# Antibody variants against an archaeal sigma factor domain protein

The target is the RNA polymerase sigma factor 70 region 4 type 2 domain-containing protein from Candidatus Woesearchaeota archaeon.

Target sequence: MMESESAKIISWFNGLSKEHKLQLVSYFIDELKRLHEVTEQEILGKKEAAIPAGIFDSDTLSSLEAIVKYLKETQKLRFAKIAKLLNRSSKTIWATYHNAVKKMPSSFGFVSSNILIPVSAFSNRSFSTLESLVGFIKDLDYSNHEVALMLRLDDSTIWTIYDRVKRKRGMKH

Starting antibody Fv, with heavy (HC) and light (LC) chains each numbered sequentially: VH: QVQLVQSGAEVKKPGASVKVSCKAFGYIDLQYKTHWVRQAPGQGLEWVGWIILATGDTNYAQKFQGRVTMTRDTSISTAYMELSRLRSDDTAVYYCARREFGEGLREIWGQGTMVTVSS VL: DIQMTQSPSSVSASVGDRVTIACRASESVIDELNWYQQRPGKAPQLLIYAADDLASGVPSRFSGSGSGTDFTLTINSLQPEDFATYYCQQYNYPPRTFGGGTKLEIK

Computed backbone of the complex, before any changes:
């Protein structure tokens, strides 16, 4: 693309009203998500898609079920993209989503979250989904009790999971 | 490598307020807590609280509740701690600190800010 | 608040010695205990977290042990740079409280 053509496009955009700028940007974001299977975080220059920890504040869904449902319904990703991001088969992702919807038919509504977890945290199959989740949050300097409250588990369960994570990482014998 | 640089030393009278800054240089993950810890001359360490730069969420030690306010400016990767109604026993070096996790856990500490409260 | 008691308050040792520093919590902190080193006029540096996990870049001569209420920092084969003050800190439950410190002095 020639530099003068880019300058023309930028000049035209700068001449739009605030309202038209917002509408156009929203349209482009939606088209990029649809055409190139990218998340909003990727479009905005963030390194990767992220999961708000608030989706795990439930004893209804497993951790993987919550993640898959969120990526499918809120991030609007296709199963093939979700499978690639999570390093799992498309069949596993489809089955997980089906089970999640059966347990929780409604979509996630407003999700309040203090913590965003990159999807790549869940791609290492040497760790269970819950191990990856606990490992990430504990690494952010949370106590076992704080993580237990976030995940609706007890303190000793968090300790056990994190101990397993540390052993798998080679940080313990 | 990340470096935390704090604002300069301050001398205050009892009853005044002080606001200490802690700016991060280099890459930081805004989701990691920024802790504030103080040390009175010749004394041990005392935890004041933490702030998460990404959200503005805070947690203060009960001793400081009502007198401390922690804030941030994410556009310049800076945390602030303001302590009001200063007393002579607030004289201390105030440190900021951050944990990071990569190939292992590390902590980065600021150089400290001396706050002296005297009449 | 969880009280953290360190002993001894000071210790004299020679380069090459093995030193053990104790820390006791007034109630269980499980394994959520840090050890810090502070050289005079400098900020503290994290040595050990989670009672026995070595922080990045910390020499293997440092080790931690214990759980519940009783914890130990061990320094094998002291080096000249190890003469400093050592603090334990619990982070199991707020406020995050420090021990009173142990000053390690050269003989």
């Amino acid at each position: 693309m020639m530099e003068s053509e880019s300058a023309k496009i930028i000049s035209w955009f700068n001449g739009l009203s605030k309202e038209h700028k917002l509408q156009l940007v929203s349209y482009f974001i939606d088209e990029l998500k649809r055409l190139h299977e990218v998340t909003e975080q990727e479009i905005l220059g963030k390194k990767e898609a992220a999961i708000p920890a608030g989706i795990f504040d439930s004893d209804t869904l497993s951790s993987l079920e919550a993640i898959v449902k969120y990526l499918k319904e809120t991030q609007k990703l296709r199963f093939a993209k979700i499978a690639k991001l999570l390093n799992r088969s498309s069949k596993t992702i489809w089955a997980t989503y089906h089970n999640a919807v059966k347990k929780m038919p409604s979509s996630f509504g407003f999700v309040s979250s203090n913590i965003l977890i990159p999807v790549s945290a869940f791609s290492n199959r040497s760790f269970s989904t819950l191990e990856s989740l606990v490992g990430f949050i504990k690494d952010l300097d949370y106590s076992n009790h704080e993580v237990a409250l976030m995940l609706r588990l007890d303190d000793s369960t968090i300790w056990t999971i994190y101990d397993r994570v540390k052993r798998k990482r080679g940080m313990k014998h | 490598q990340v470096q935390l640089v704090q604002s300069g030393a301050e001398v205050k009278k009892p009853g005044a307020s002080v606001k200490v800054s802690c700016k991060a240089f280099g890459y930081i993950d805004l989701q990691y807590k920024t802790h504030w810890v103080r040390q009175a001359p010749g004394q041990g360490l005392e935890w004041v609280g933490w702030i998460i730069l990404a959200t503005g969420d805070t947690n203060y030690a009960q001793k400081f509740q009502g007198r401390v306010t922690m804030t941030r400016d994410t556009s310049i990767s800076t945390a602030y701690m303001e302590l009001s109604r200063l007393r002579s026993d607030d004289t201390a070096v105030y440190y900021c600190a951050r944990r990071e996790f990569g190939e292992g856990l590390r902590e980065i500490w600021g150089q400290g800010t001396m706050v002296t409260v005297s009449s | 608040d969880i009280q953290m008691t360190q002993s001894p308050s000071s210790v004299s040792a020679s380069v090459g010695d093995r030193v053990t520093i104790a820390c006791r919590a007034s109630e269980s902190v499980i394994d959520e205990l840090n050890w810090y080193q502070q050289r005079p006029g400098k900020a503290p540096q994290l040595l050990i977290y989670a009672a026995d996990d070595l922080a990045s870049g910390v020499p293997s001569r440092f080790s931690g042990s214990g759980s519940g209420t009783d914890f130990t920092l061990t320094i094998n084969s002291l080096q000249p740079e190890d003469f400093a003050t050592y603090y334990c800190q619990q982070y199991n439950y707020p406020p995050r409280t420090f021990g009173g410190g142990t000053k390690l002095e050269i003989k």

None of these antibodies has been made or tested; all structures and binding effects are predictions.

## 1. LC E32R and LC Y49L

LC Glu32, in CDR-L1, forms a salt bridge with target Lys138, rests against Ser143 and Asn144, and hydrogen-bonds to the Asn144 backbone. Framework LC Tyr49 grazes target Met171. Is the E32R/Y49L variant worse at binding than the incumbent, here the starting design?

Yes, it is predicted to be far worse, with no reliable pose. Arginine may repel target Lys138, though either mutation could contribute.

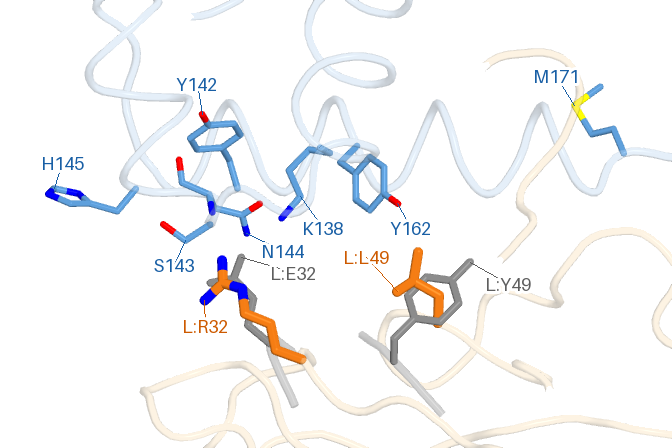
LC E32R and Y49L near target Lys138, Asn144 and Met171, with old side chains gray, new ones orange and target residues blue. In every panel, a dashed line is a polar contact in that particular model; some don't hold up in repeat predictions, and the text doesn't count them.

## 2. HC K33Y and LC R96N

HC Lys33 (CDR-H1) and LC Arg96 (CDR-L3) both hydrogen-bond to the backbone of target Asp141, and form salt bridges with target Glu146 and Asp141, respectively. How do K33Y and R96N alter the interaction?

The predicted interaction is greatly diminished, and the binding mode becomes uncertain. Removing positive charges from beside this acidic patch is a plausible cause.

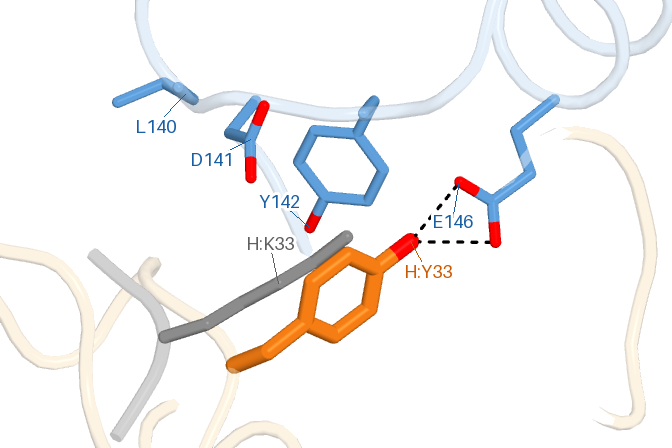
HC K33Y beside target Asp141, Tyr142 and Glu146.

## 3. HC Q31N

HC Gln31, in CDR-H1, hydrogen-bonds to the backbone of target Leu116 and lies against Leu116 and Leu140. Your budget covers only variants expected to improve binding. Does Q31N qualify?

It doesn't; predicted binding goes down. Asparagine still meets target Leu140 but loses Leu116, while HC Phe101 loses target Met171. One methylene shorter, the same amide probably cannot reach its backbone partner.

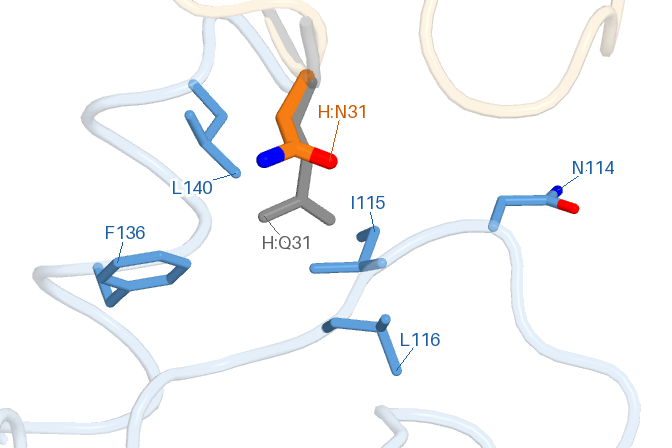
HC Q31N near target Leu116 and Leu140.

## 4. HC I52L and HC R99W

HC Ile52 (CDR-H2) brushes target Tyr142, and HC Arg99 (CDR-H3) sits against target Asp141 in a salt bridge. Would you keep the I52L/R99W variant or drop it?

Either way; predicted binding hardly shifts, so the incumbent stays. Leucine skims target Asn114 and Tyr142, and tryptophan only grazes Asp141. The salt bridge seems dispensable, perhaps because LC Arg96 also pairs with that aspartate.

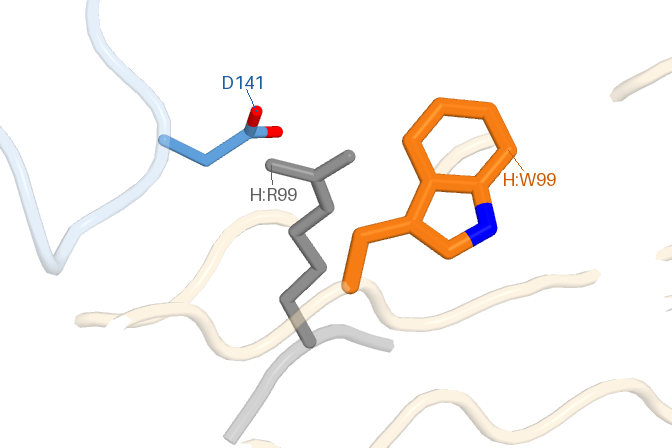
HC R99W beside target Asp141.

## 5. HC F101K and LC E32Y

HC Phe101, in CDR-H3, leans on target Asp139, Arg169 and Met171, while LC Glu32 engages target Lys138, Ser143 and Asn144. Is the antibody improved by F101K with E32Y?

It appears not; computed binding worsens sharply, and no dependable pose emerges. Tyrosine may fit the glutamate's polar site poorly, and lysine may repel target Arg169, but the effects cannot be separated.

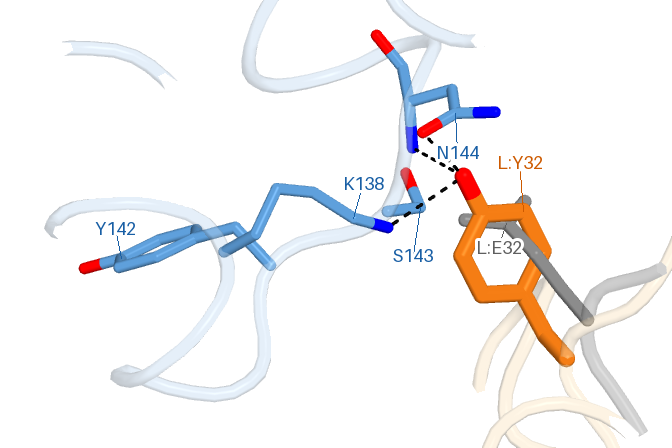
LC E32Y near target Lys138, Ser143 and Asn144.

## 6. HC F101H and LC D53S

HC Phe101 contacts target Asp139, Arg169 and Met171, and LC Asp53 (CDR-L2) forms a salt bridge with target Lys166. Which binds more strongly, the F101H/D53S variant or the incumbent?

Neither; the predictions look equivalent. Histidine keeps only target Asp139, adding a hydrogen bond to its backbone, and serine scarcely reaches Lys166 or Met171. LC Glu32 gains a hydrogen bond to target Asn144. The new bonds may offset the lost packing and salt bridge.

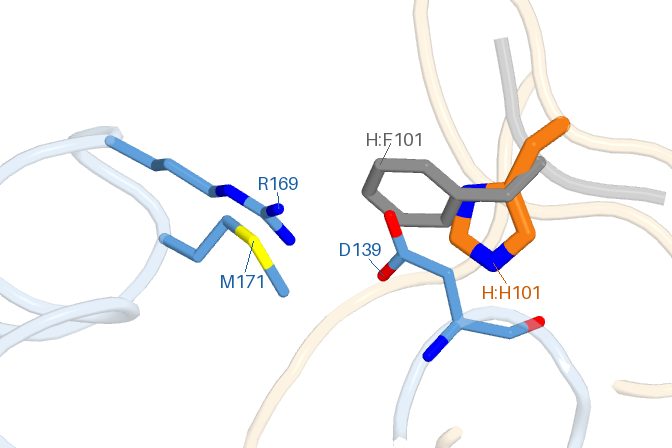
HC F101H near target Asp139, Arg169 and Met171.

## 7. HC L30V and HC K33R

In CDR-H1, HC Leu30 has no lasting target contact. HC Lys33 touches target Asp141 and Tyr142, hydrogen-bonds to the Asp141 backbone and pairs with Glu146. Is the L30V/K33R variant worse at binding than the incumbent?

No, it is predicted to be better and becomes the incumbent. Valine makes no lasting contact either, while arginine preserves the hydrogen bond, the salt bridge and the packing against target Tyr142. These contacts do not explain the gain, and neither mutation is tested alone.

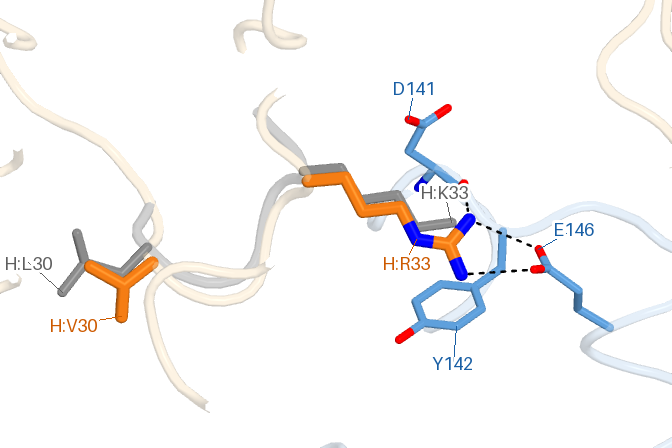
HC K33R and L30V with target Asp141, Tyr142 and Glu146, the old binder overlaid on the new pose.

## 8. HC Y27N and HC Q31I

HC Tyr27, also in CDR-H1, makes no consistent target contact, whereas HC Gln31 holds target Leu116 and Leu140. How do Y27N and Q31I change the interaction?

The modelled interaction is diminished. Isoleucine touches target Leu140 but loses Leu116, and its side chain cannot hydrogen-bond. The parallel with HC Q31N suggests that this loss matters, although Y27N may contribute.

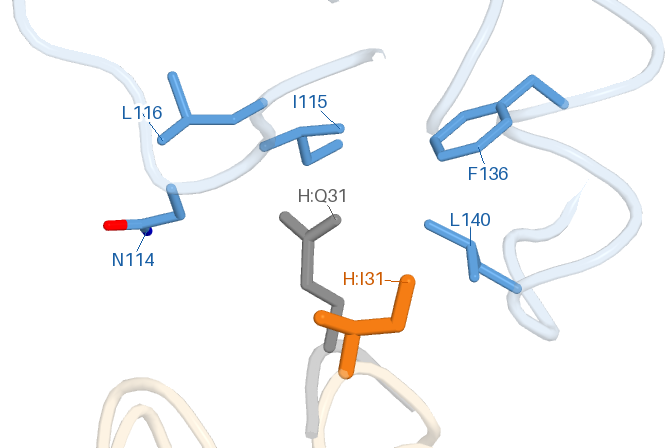
HC Q31I near target Leu116 and Leu140.

## 9. HC Y32Q

HC Tyr32, in CDR-H1, rests on target Leu140. If you can afford only variants with better predicted binding, does Y32Q qualify?

It qualifies; predicted binding goes up, making this the incumbent. Glutamine retains target Leu140 and hydrogen-bonds to the backbone of Asp139 and Asp141. LC Glu32 also gains a hydrogen bond to target Asn144. A flexible amide probably suits this exposed backbone better than an aromatic ring does.

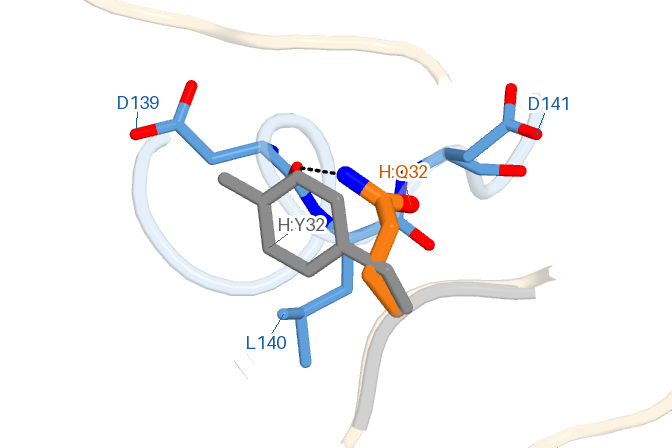
HC Y32Q beside target Asp139, Leu140 and Asp141.

## 10. HC R99L and HC F101N

In the incumbent's CDR-H3, HC Arg99 forms a salt bridge with target Asp141, and HC Phe101 lies against target Asp139 and Met171. Would you keep or drop R99L/F101N?

Keep it; computed binding improves, and both mutations carry forward. Leucine sits against target Asp141 without a salt bridge, while asparagine touches and hydrogen-bonds to Asp139. LC Glu32 gains a bond to the backbone of target His145, giving up Lys138 and its added Asn144 bond. A small polar partner may suit target Asp139, but the credit belongs to the pair.

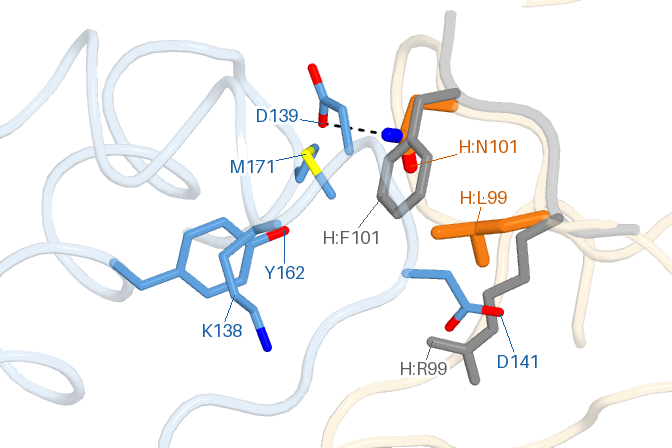
HC F101N and R99L near target Asp139, Asp141 and Met171.

## 11. HC L105Y and LC E32L

HC Leu105 (CDR-H3) grazes target Met171. LC Glu32 now lies against target Ser143 and Asn144 and hydrogen-bonds to the Asn144 and His145 backbone. Do L105Y and E32L improve the antibody?

It appears not; predicted binding is far worse. Tyrosine only brushes target Asp141 and Met171, and leucine keeps just the packing against Asn144. Contacts also vanish between HC Asp29 and target Leu140, LC Asp53 and target Lys172, and LC Asn92 and target His145. Losing the glutamate's hydrogen bonds plausibly loosens the interface, though L105Y may share the blame.

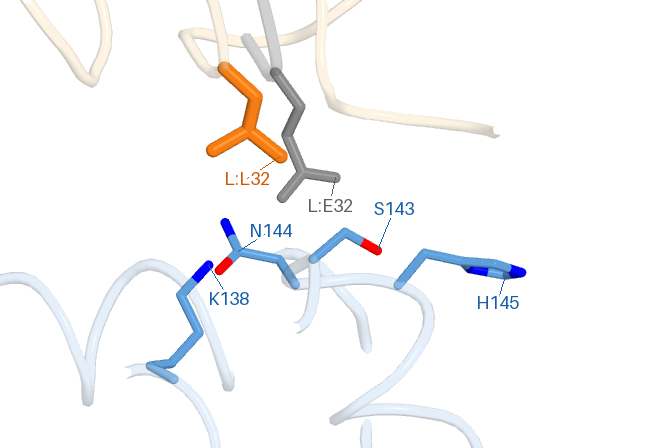
LC E32L near target Ser143, Asn144 and His145.

## 12. HC D29Y and HC Q32Y

In CDR-H1, HC Asp29 and HC Gln32 both touch target Leu140, and the glutamine hydrogen-bonds to the backbone of target Asp139. Rank D29Y/Q32Y against the incumbent: which binds more strongly?

The incumbent is predicted to bind far more strongly, and the variant cannot be placed reliably. Q32Y undoes an earlier gain, and a ring at HC position 29 may crowd the surface around target Leu140.

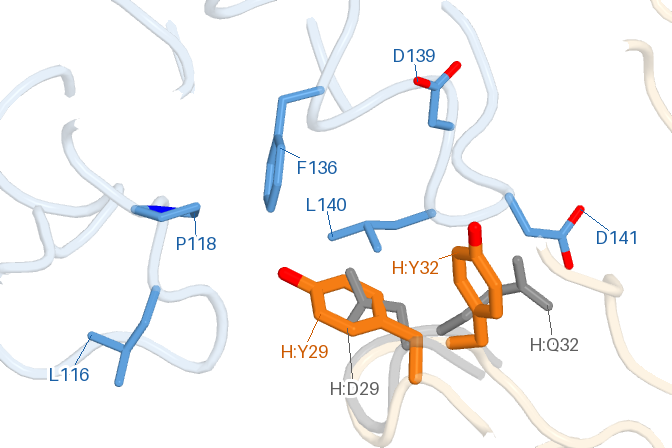
HC Q32Y and D29Y near target Phe136, Asp139 and Leu140.

## 13. HC D29F

This time HC Asp29, which rests against target Leu140, changes alone. Is the D29F variant worse at binding than the incumbent?

Yes, the prediction is far worse, with no trustworthy pose to inspect. Despite the hydrophobic neighbor, a bulky ring may not fit, or the aspartate may help shape CDR-H1. Either explanation would also apply to HC D29Y.

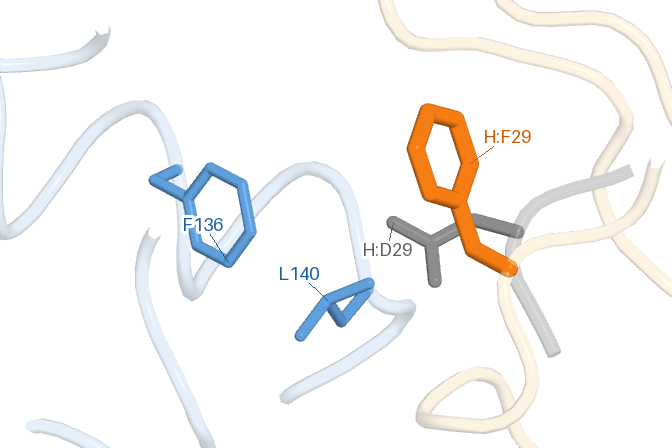
HC D29F beside target Phe136 and Leu140.

## 14. LC N92Q

LC Asn92, in CDR-L3, touches target His145 and hydrogen-bonds through its own backbone to target Ser143. What does N92Q do to the interaction?

It leaves the predicted interaction essentially unaltered, so the incumbent stays. Glutamine preserves these contacts, and LC Tyr93 picks up target Glu146. A bond made by the main chain probably tolerates such a conservative mutation.

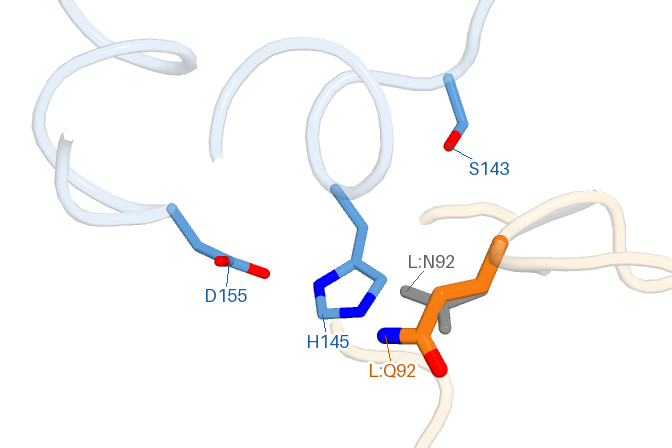
LC N92Q near target Ser143, His145 and Asp155.

## What this target wants

The best design is variant 10, which carries HC L30V, Y32Q, K33R, R99L and F101N. It is predicted to bind far better than the starting design, with a confidently modelled interface.

Final sequence: VH: QVQLVQSGAEVKKPGASVKVSCKAFGYIDVQQRTHWVRQAPGQGLEWVGWIILATGDTNYAQKFQGRVTMTRDTSISTAYMELSRLRSDDTAVYYCARLENGEGLREIWGQGTMVTVSS VL: DIQMTQSPSSVSASVGDRVTIACRASESVIDELNWYQQRPGKAPQLLIYAADDLASGVPSRFSGSGSGTDFTLTINSLQPEDFATYYCQQYNYPPRTFGGGTKLEIK

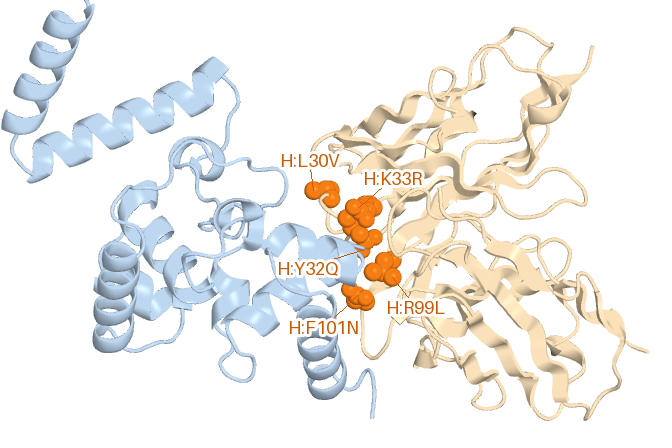
The final complex, with the target pale blue, the antibody pale orange and side chains that differ from the start as orange spheres.

The predictions favor polar side chains that reach the target's backbone: HC Gln31 for target Leu116, HC Gln32 for target Asp139, and LC Glu32 for target Asn144 and His145. They also favor positive charge facing target Asp141 and Glu146, supplied by HC Arg33 and LC Arg96, with HC His35 hydrogen-bonding to that aspartate. Not every salt bridge seems necessary, since neutral HC Leu99 and Asn101 together are preferred to arginine and phenylalanine. LC position 92 accepts either amide.

The predictions argue against a shorter or nonpolar residue at HC position 31 and an aromatic in place of HC Asp29 or Gln32. They also disfavor replacing LC Glu32, or removing the positive charges at HC position 33 and LC position 96 together, although those warnings rest entirely on paired mutations.